Interface chemistry of a nanobody designed against a YbjN domain-containing protein

The starting design was a 124-residue nanobody, modelled with its CDR3 lying along strands and loops of a YbjN domain-containing protein from Maricaulaceae and its CDR2 beside acidic target loops. Every structure and effect on binding described here came from computation rather than experiment.

Target sequence: MRFIDRSAIAVFVACMMFAPASHAQEGVIERIDAQALRALVTGLGHEITTETVSEAGQPVVAASNGQVNYVVAGTVCEDGQCQGMLSELVFTDTPVTLEVVNQVNQNYAAIKIVAMDDDHVVFSRYDVINGGTTLGALSTSVVTLLEVSSVIVRGNEE

Starting design: QVQLVESGGGLVQAGDSLTLSCAASGRIDSSYGMGWFRQHPGKEREFVASIRLRRGRTYYADSVKGRFTISRDDVKNMVYLQMNSLKPEDTAVYYCAATFGRQSLAYEYSVAYWGQGTQVTVSS

A model of the two together, with the target as the first chain:
């Protein structure tokens, strides 16, 4: 005697029809453009202050969280579609030697700092996108840069 | 919040001098950078000069070095741009600018506050 109900088979088929479409439309991008950079910034609740395109054709979005200003830019671009994202902000009045720069880079894996001259330090993070990522992951990268830079700058005020 | 108000723009002859003033109101601390940008007709805004309020160090664009001097009056919360030996190519709208904390005016994206701008016109 068979125990499989034909009504149960129909319900199972209907449930499967909806799940795959949702997952296919979210999440993974292999390129970023100006619209995605804007969405990243506004999704953080930050203000877009300026948008421009670099001489190399890179979309650049400048933003503010009300305490610092920063940029996110697409890199390695073809027709405004970019394989990477660079996030950066700059500080001055920080006593920065090459020894301090090296120690900060040793202690913080998620960011890079560079002394541009004896008076300016640039904090940055680079994200490789062409292997697949999400806007959520990129948003977390930006927040990480901003929070780590804040910790480092406050530590040098003491 | 900081509010910036420029004054002192106008029409002058080539070779003349002019002083721009920027009054800052609201909460300013010694960490702010303040300075000037300018925008030529049909061009993007460009850096002119800056002064750091904490240490008083000054920076100048190459095109104005030796002719322009930035200074400050901490008591009045004022920053000045003394412009000497003016040339027709100095004709622009001049904007006062300031940063959050220890960010730098050398990077325009770091400008947190802009003034409304004041026109400087240098006739030949």
């Amino acid at each position: 005697m068979r125990f499989i109900d034909r009504s149960a088979i129909a319900v199972f088929v209907a449930c499967m029809m909806f799940a795959p479409a949702s997952h296919a439309q979210e999440g993974v991008i292999e390129r970023i453009d100006a619209q995605a950079l804007r969405a990243l910034v506004t999704g953080l609740g930050h203000e877009i202050t300026t948008e421009t395109v670099s001489e190399a054709g890179q979309p650049v979005v400048a933003a503010s969280n009300g305490q610092v200003n920063y940029v996110v830019a697409g890199t390695v671009c073809e027709d405004g579609q970019c394989q990477g994202m660079l996030s950066e902000l700059v500080f001055t009045d920080t006593p920065v030697t090459l020894e301090v720069v090296n120690q900060v880079n040793q202690n913080y894996a998620a960011i890079k700092i560079v002394a541009m001259d004896d008076d300016h330090v640039v904090f940055s993070r680079y994200d490789v996108i062409n292997g697949g990522t999400t806007l959520g992951a990129l948003s977390t990268s930006v927040v990480t840069l901003l929070e780590v830079s804040s910790v480092i700058v406050r530590g040098n005020e003491e | 919040q900081v509010q910036l108000v420029e004054s002192g723009g106008g029409l002058v002859q080539a070779g003349d001098s002019l002083t721009l003033s920027c009054a800052a109101s609201g909460r300013i601390d010694s960490s702010y950078g303040m300075g000037w940008f300018r925008q030529h007709p049909g061009k993007e805004r460009e850096f002119v000069a800056s002064i750091r309020l904490r240490r008083g160090r000054t920076y100048y664009a190459d095109s104005v070095k030796g002719r322009f001097t930035i200074s400050r009056d901490d008591v009045k919360n004022m920053v000045y741009l003394q412009m000497n030996s003016l040339k027709p190519e100095d004709t622009a709208v001049y904007y006062c600018a300031a940063t959050f904390g220890r960010q730098s005016l050398a990077y325009e994206y770091s400008v947190a506050y802009w003034g409304q701008g004041t026109q400087v016109t240098v006739s030949s």

Residues were numbered sequentially along each chain, without an antibody numbering scheme. The binder's CDR3 spanned the target's Gly66 to Val71 and Glu88 to Asp93, while CDR2 arginines formed salt bridges with target Asp93, Asp118 and Asp119. Each step edited the best design so far, termed the parent sequence.

The first step, R52I/F100L, replaced an arginine that paired with target Asp93 and a phenylalanine that lay across target Gly66 to Asn69. The edits were predicted to leave the binder about as good as the parent sequence, which was retained. Ile52 packed only on Thr92 and Leu100 only on Gln67, but new bonds from the binder's Tyr59 to target Thr92 and Asp118 may have compensated.

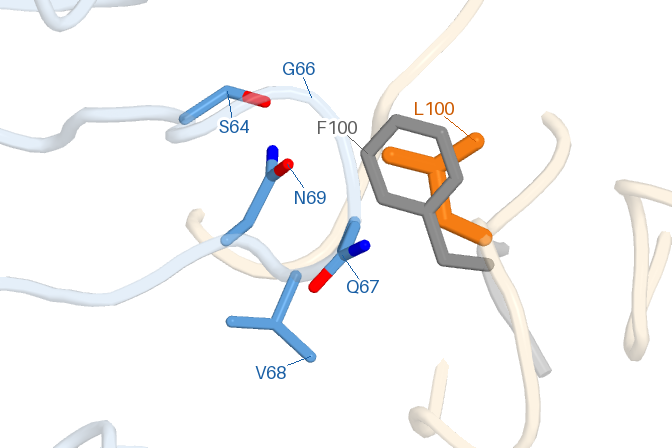
F100L beside target Gly66 to Asn69, with the old side chain gray, the new one orange and target residues blue. Only one of the repeated predictions is pictured each time, with dashes for its possible hydrogen bonds; a bond that most other predictions lack is treated as absent in the text.

In R55K/Y59W, the outgoing arginine had formed a salt bridge with target Asp93, and the tyrosine had bonded to Asp119 and rested on His120. The pair was expected to improve binding and was carried forward. Lys55 made no steady contact, whereas Trp59 stayed on His120 and hydrogen-bonded to the Asp118 backbone. The broader ring plausibly suited this surface, although neither edit was tested alone.

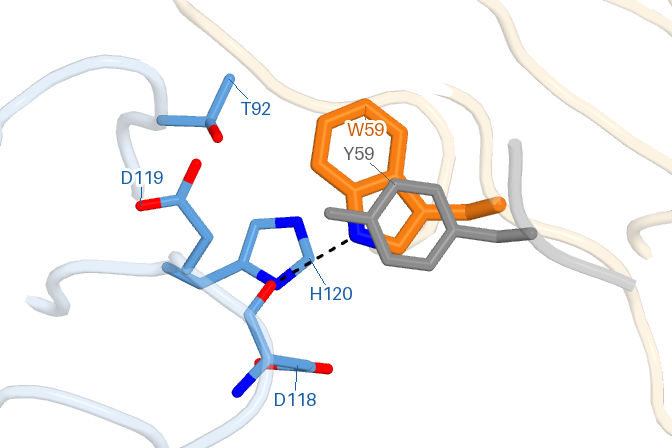
Y59W near target Asp118, Asp119 and His120.

F100S removed the ring covering the target's Gly66 to Asn69. By prediction, this binder held the target less avidly than the parent sequence. Ser100 merely grazed Gln67 and was probably too short to engage the loop.

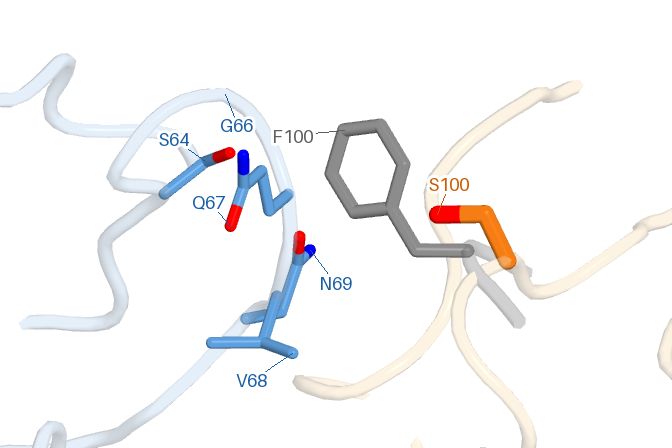
F100S opposite target Gly66 to Asn69.

R102N/Y107F altered an arginine that paired backbones with target Thr92 and reached Asp93, Val153 and Glu157, along with a tyrosine resting on Val90 and His120. The edits loosened computed binding. Asn102 kept the backbone pairing and bonded to Thr94 and Glu157 but no longer reached Val153, while Phe107 retained only Val90. Either loss could have outweighed the new polar contacts.

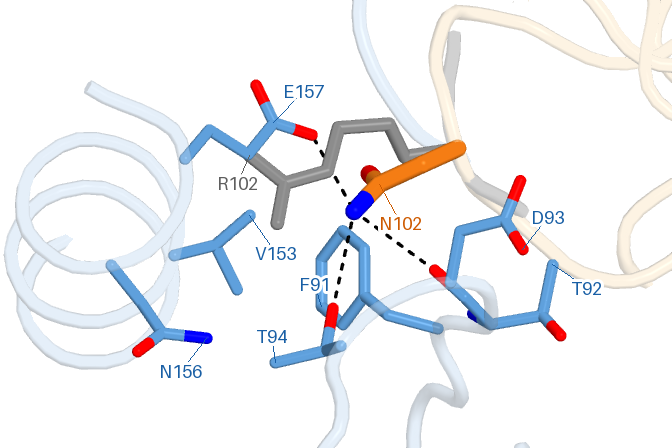
R102N among target Thr92, Thr94, Val153 and Glu157.

The next step, F100Y/S110G, changed the ring over the target's Gly66 loop and a serine that brushed Asn69 and Val90. It was predicted to give a far poorer binder. No reliable bound structure emerged, so contacts could not explain the loss.

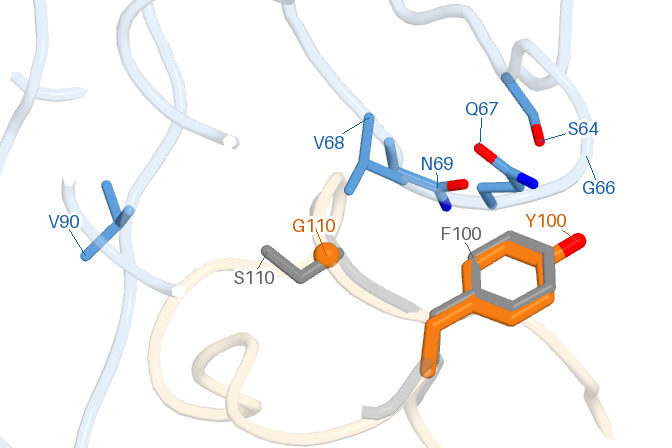
F100Y/S110G with target Gly66 to Asn69 and Val90.

F100M/G101L exchanged the same phenylalanine and an adjacent glycine that had no steady target contact. The combination was expected to weaken binding. Met100 packed only on target Gln67, and Leu101 skimmed Gln67, Val68 and Phe91, so the added bulk apparently recovered little of the ring's coverage.

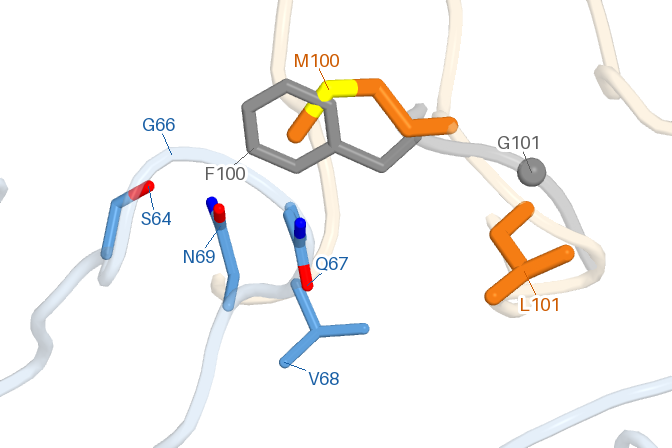
F100M/G101L beside target Gly66 to Asn69.

W59Y/S110G replaced the tryptophan contacting target Asp118 and His120, together with the serine near Asn69 and Val90. The variant was modelled as binding far less avidly than the parent sequence. Its placement was too uncertain to interpret, and although it shared Gly110 with the earlier unplaced variant, neither isolated that edit.

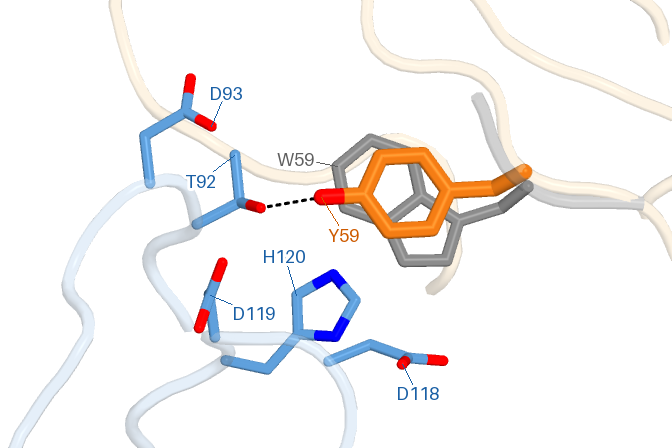
W59Y near target Asp118 to His120.

S110A removed only the hydroxyl of that lightly touching serine. Predicted binding was preserved, and the parent sequence stood. Ala110 brushed target Asn69 and Val90 just as serine had, suggesting that the hydroxyl was dispensable.

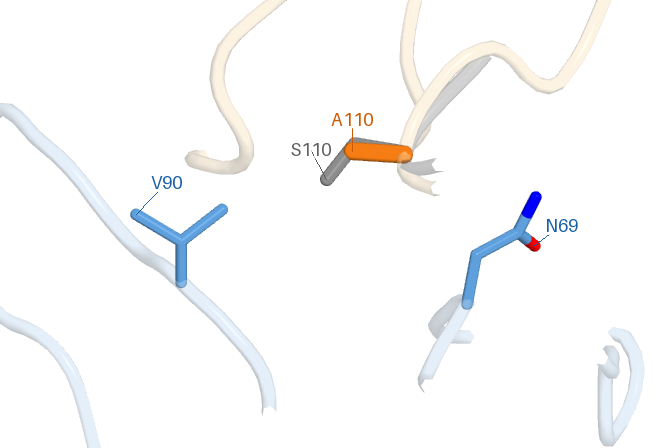
S110A next to target Asn69 and Val90.

G101F/R102S changed the contact-free glycine and the arginine that extended to target Val153 and Glu157. The prediction was for a much poorer binder. Phe101 packed on Val153 and Arg154, but Ser102 kept only the backbone bond to Thr92. The new ring seemingly could not replace arginine's polar network, and may itself have strained the loop.

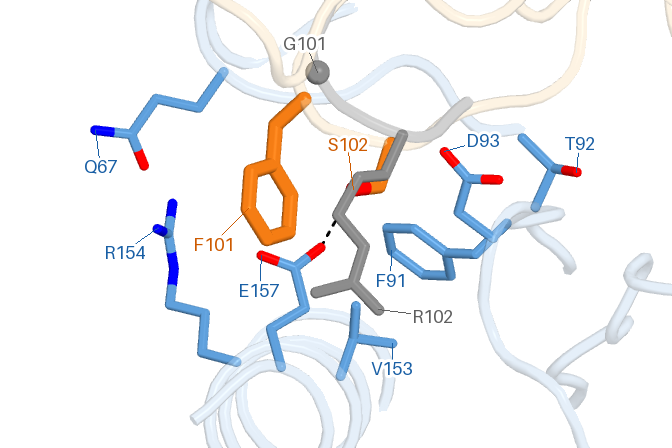
G101F/R102S with target Thr92, Val153, Arg154 and Glu157.

S104A edited a serine that packed against and hydrogen-bonded to target His120. It was expected to improve binding and entered the parent sequence. Ala104 packed on both Val90 and His120 and formed a backbone-to-backbone hydrogen bond with Val90, as the binder's Gln103 gave up its bond to that residue. A small nonpolar side chain probably let the loop settle against the target strand.

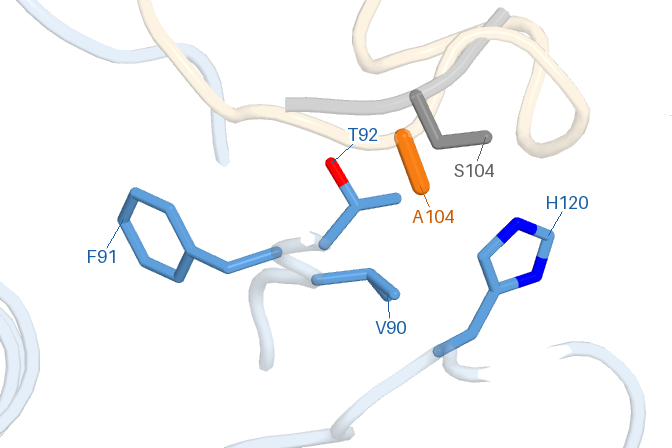
S104A beside target Val90 and His120.

Y109N/A112S replaced a tyrosine that packed on target Tyr70, Val71, Glu88 and Leu89 and bonded to Glu88 and Asn69, plus an alanine just touching Asn69. The resulting binder was predicted to bind much less avidly. Ser112 bonded to Asn69, but Asn109 packed only on Ala62 and Val71, and the binder's Val111 lost its backbone bond to Asn69. Removal of an aromatic anchor was the likeliest cause.

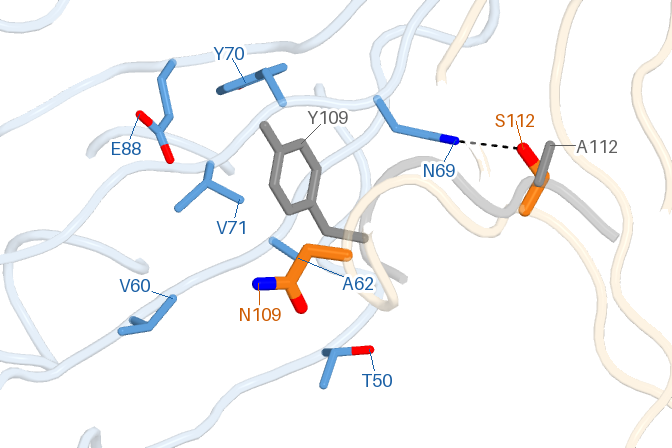
Y109N/A112S with target Ala62, Asn69, Val71 and Glu88.

F100Y/Y109K altered the ring on the target's Gly66 loop and the tyrosine bridging Val71 and Glu88. Modelled binding loosened greatly. Tyr100 retained the loop packing and added a bond to Ser64, which pointed suspicion at Lys109. Despite its positive charge, the lysine did not engage Glu88, keeping only Val71 and the backbone bond to Asn69.

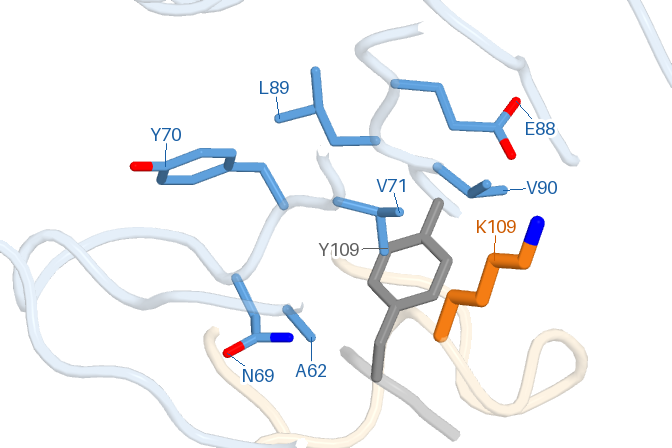
Y109K near target Asn69, Val71 and Glu88.

R54G/F100R removed an arginine then paired with target Glu157 and replaced the phenylalanine over Gly66 to Asn69. These edits were predicted to make a better binder, which became the parent sequence. Gly54 had no steady contact, while Arg100 hydrogen-bonded to Ser64 and the backbones of Gly66 and Gln67. Guanidinium is well suited to exposed backbone carbonyls, though the gain belonged to the pair.

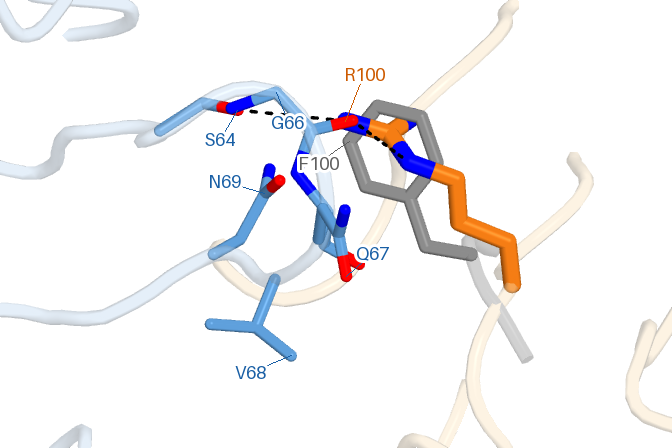
F100R beside target Ser64, Gly66 and Gln67.

R102S/A106V changed the arginine spanning target Thr92 to Glu157 and an alanine that grazed His120. The pair was expected to weaken binding sharply. Val106 packed on His120, but Ser102 again held only the Thr92 backbone. A similar loss with a different accompanying edit strengthened the inference that arginine's reach mattered.

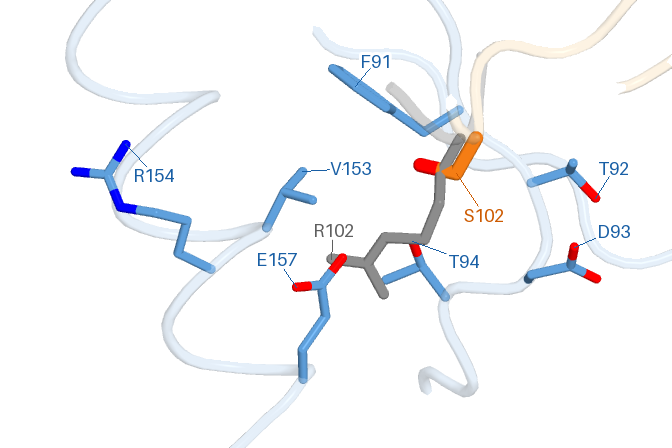
R102S among target Thr92, Asp93, Val153 and Glu157.

R102A/A104F replaced that same arginine and the alanine seated on target Val90 and His120. In the model, the variant bound less avidly than the parent sequence. Ala102 stayed by Thr92 and Asp93 without reaching Val153 or Glu157. Phe104 added packing on Thr92 but lacked the backbone pairing with Val90, so both edits may have contributed.

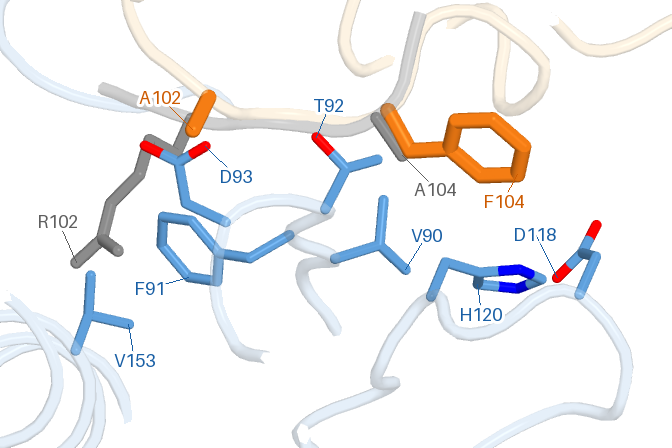
R102A/A104F with target Val90, Thr92, His120 and Val153.

S110G was then made alone, at the serine bordering target Asn69 and Val90. It loosened predicted binding. Gly110 brushed only Asn69, and the binder's Ala104 lost its packing on His120. Since alanine had been tolerated, glycine probably made the loop too flexible.

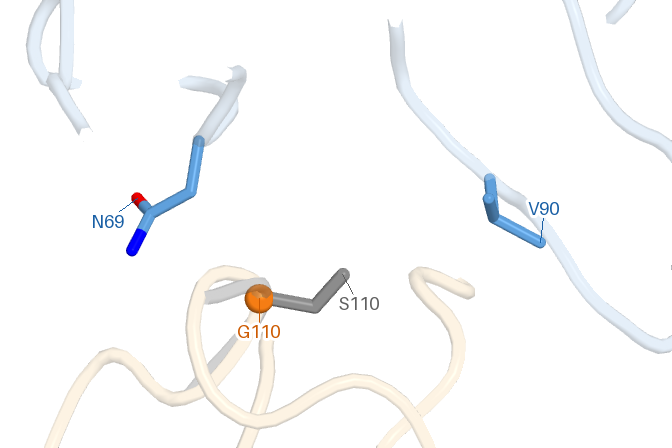
S110G next to target Asn69 and Val90.

V111S edited a valine whose backbone bonded to target Asn69. The binder was predicted to be far poorer, and no dependable complex was obtained. The contacts did not explain this, since serine has the same backbone groups, but valine's branched side chain may have supported the loop's shape.

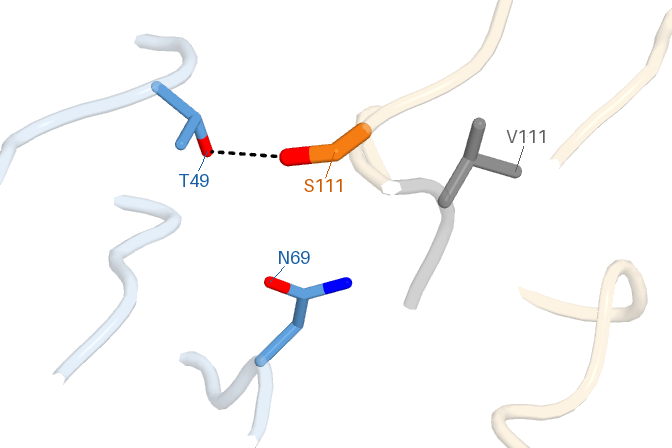
V111S near target Thr49 and Asn69.

W59Y/R100F restored the starting residues in place of the tryptophan on target Thr92 and Asp118 and the arginine bonded to Ser64, Gly66 and Gln67. It was expected to weaken binding greatly. Tyr59 bonded to Thr92 and Asp93 instead of Asp118, and Phe100 packed on the loop without hydrogen bonds. This supported the value of Trp59 and Arg100 together without separating their contributions.

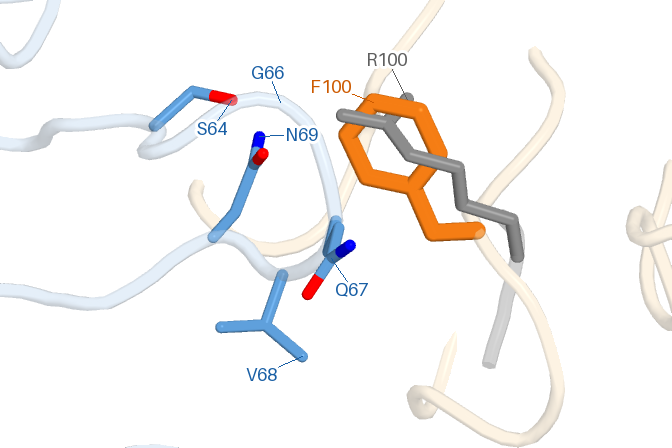
R100F opposite target Ser64 and Gly66 to Asn69.

The best design overall carried R54G/R55K/Y59W/F100R/S104A. It was predicted to bind far better than the starting design, with a confidently modelled interface.

Final design: QVQLVESGGGLVQAGDSLTLSCAASGRIDSSYGMGWFRQHPGKEREFVASIRLGKGRTWYADSVKGRFTISRDDVKNMVYLQMNSLKPEDTAVYYCAATRGRQALAYEYSVAYWGQGTQVTVSS

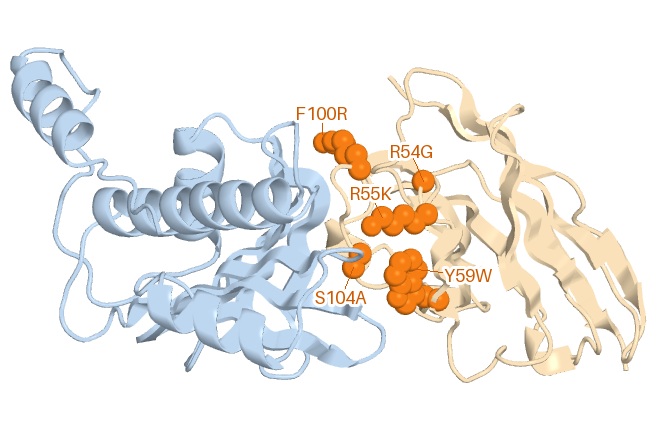
The final complex, with the target pale blue, the binder pale orange and side chains differing from the start as orange spheres.

For this target, the predictions favored a CDR3 held by backbone bonds to target Asn69, Val90 and Thr92. On the binder, they favored arginine at 102 to reach target Val153 and Glu157, tyrosine at 109 to cover Val71 and bond to Glu88, a small nonpolar residue at 104 against Val90, and valine at 111. Arginine at 100, facing the target's Gly66 loop, and tryptophan at 59, beside Asp118, were also favored, although only in combined edits. Individual CDR2 salt bridges appeared expendable. The changes to avoid were serine at 100 or 111, glycine at 110 and, on the evidence of paired edits, bulk at 101, a short side chain at 102 or loss of the ring at 109.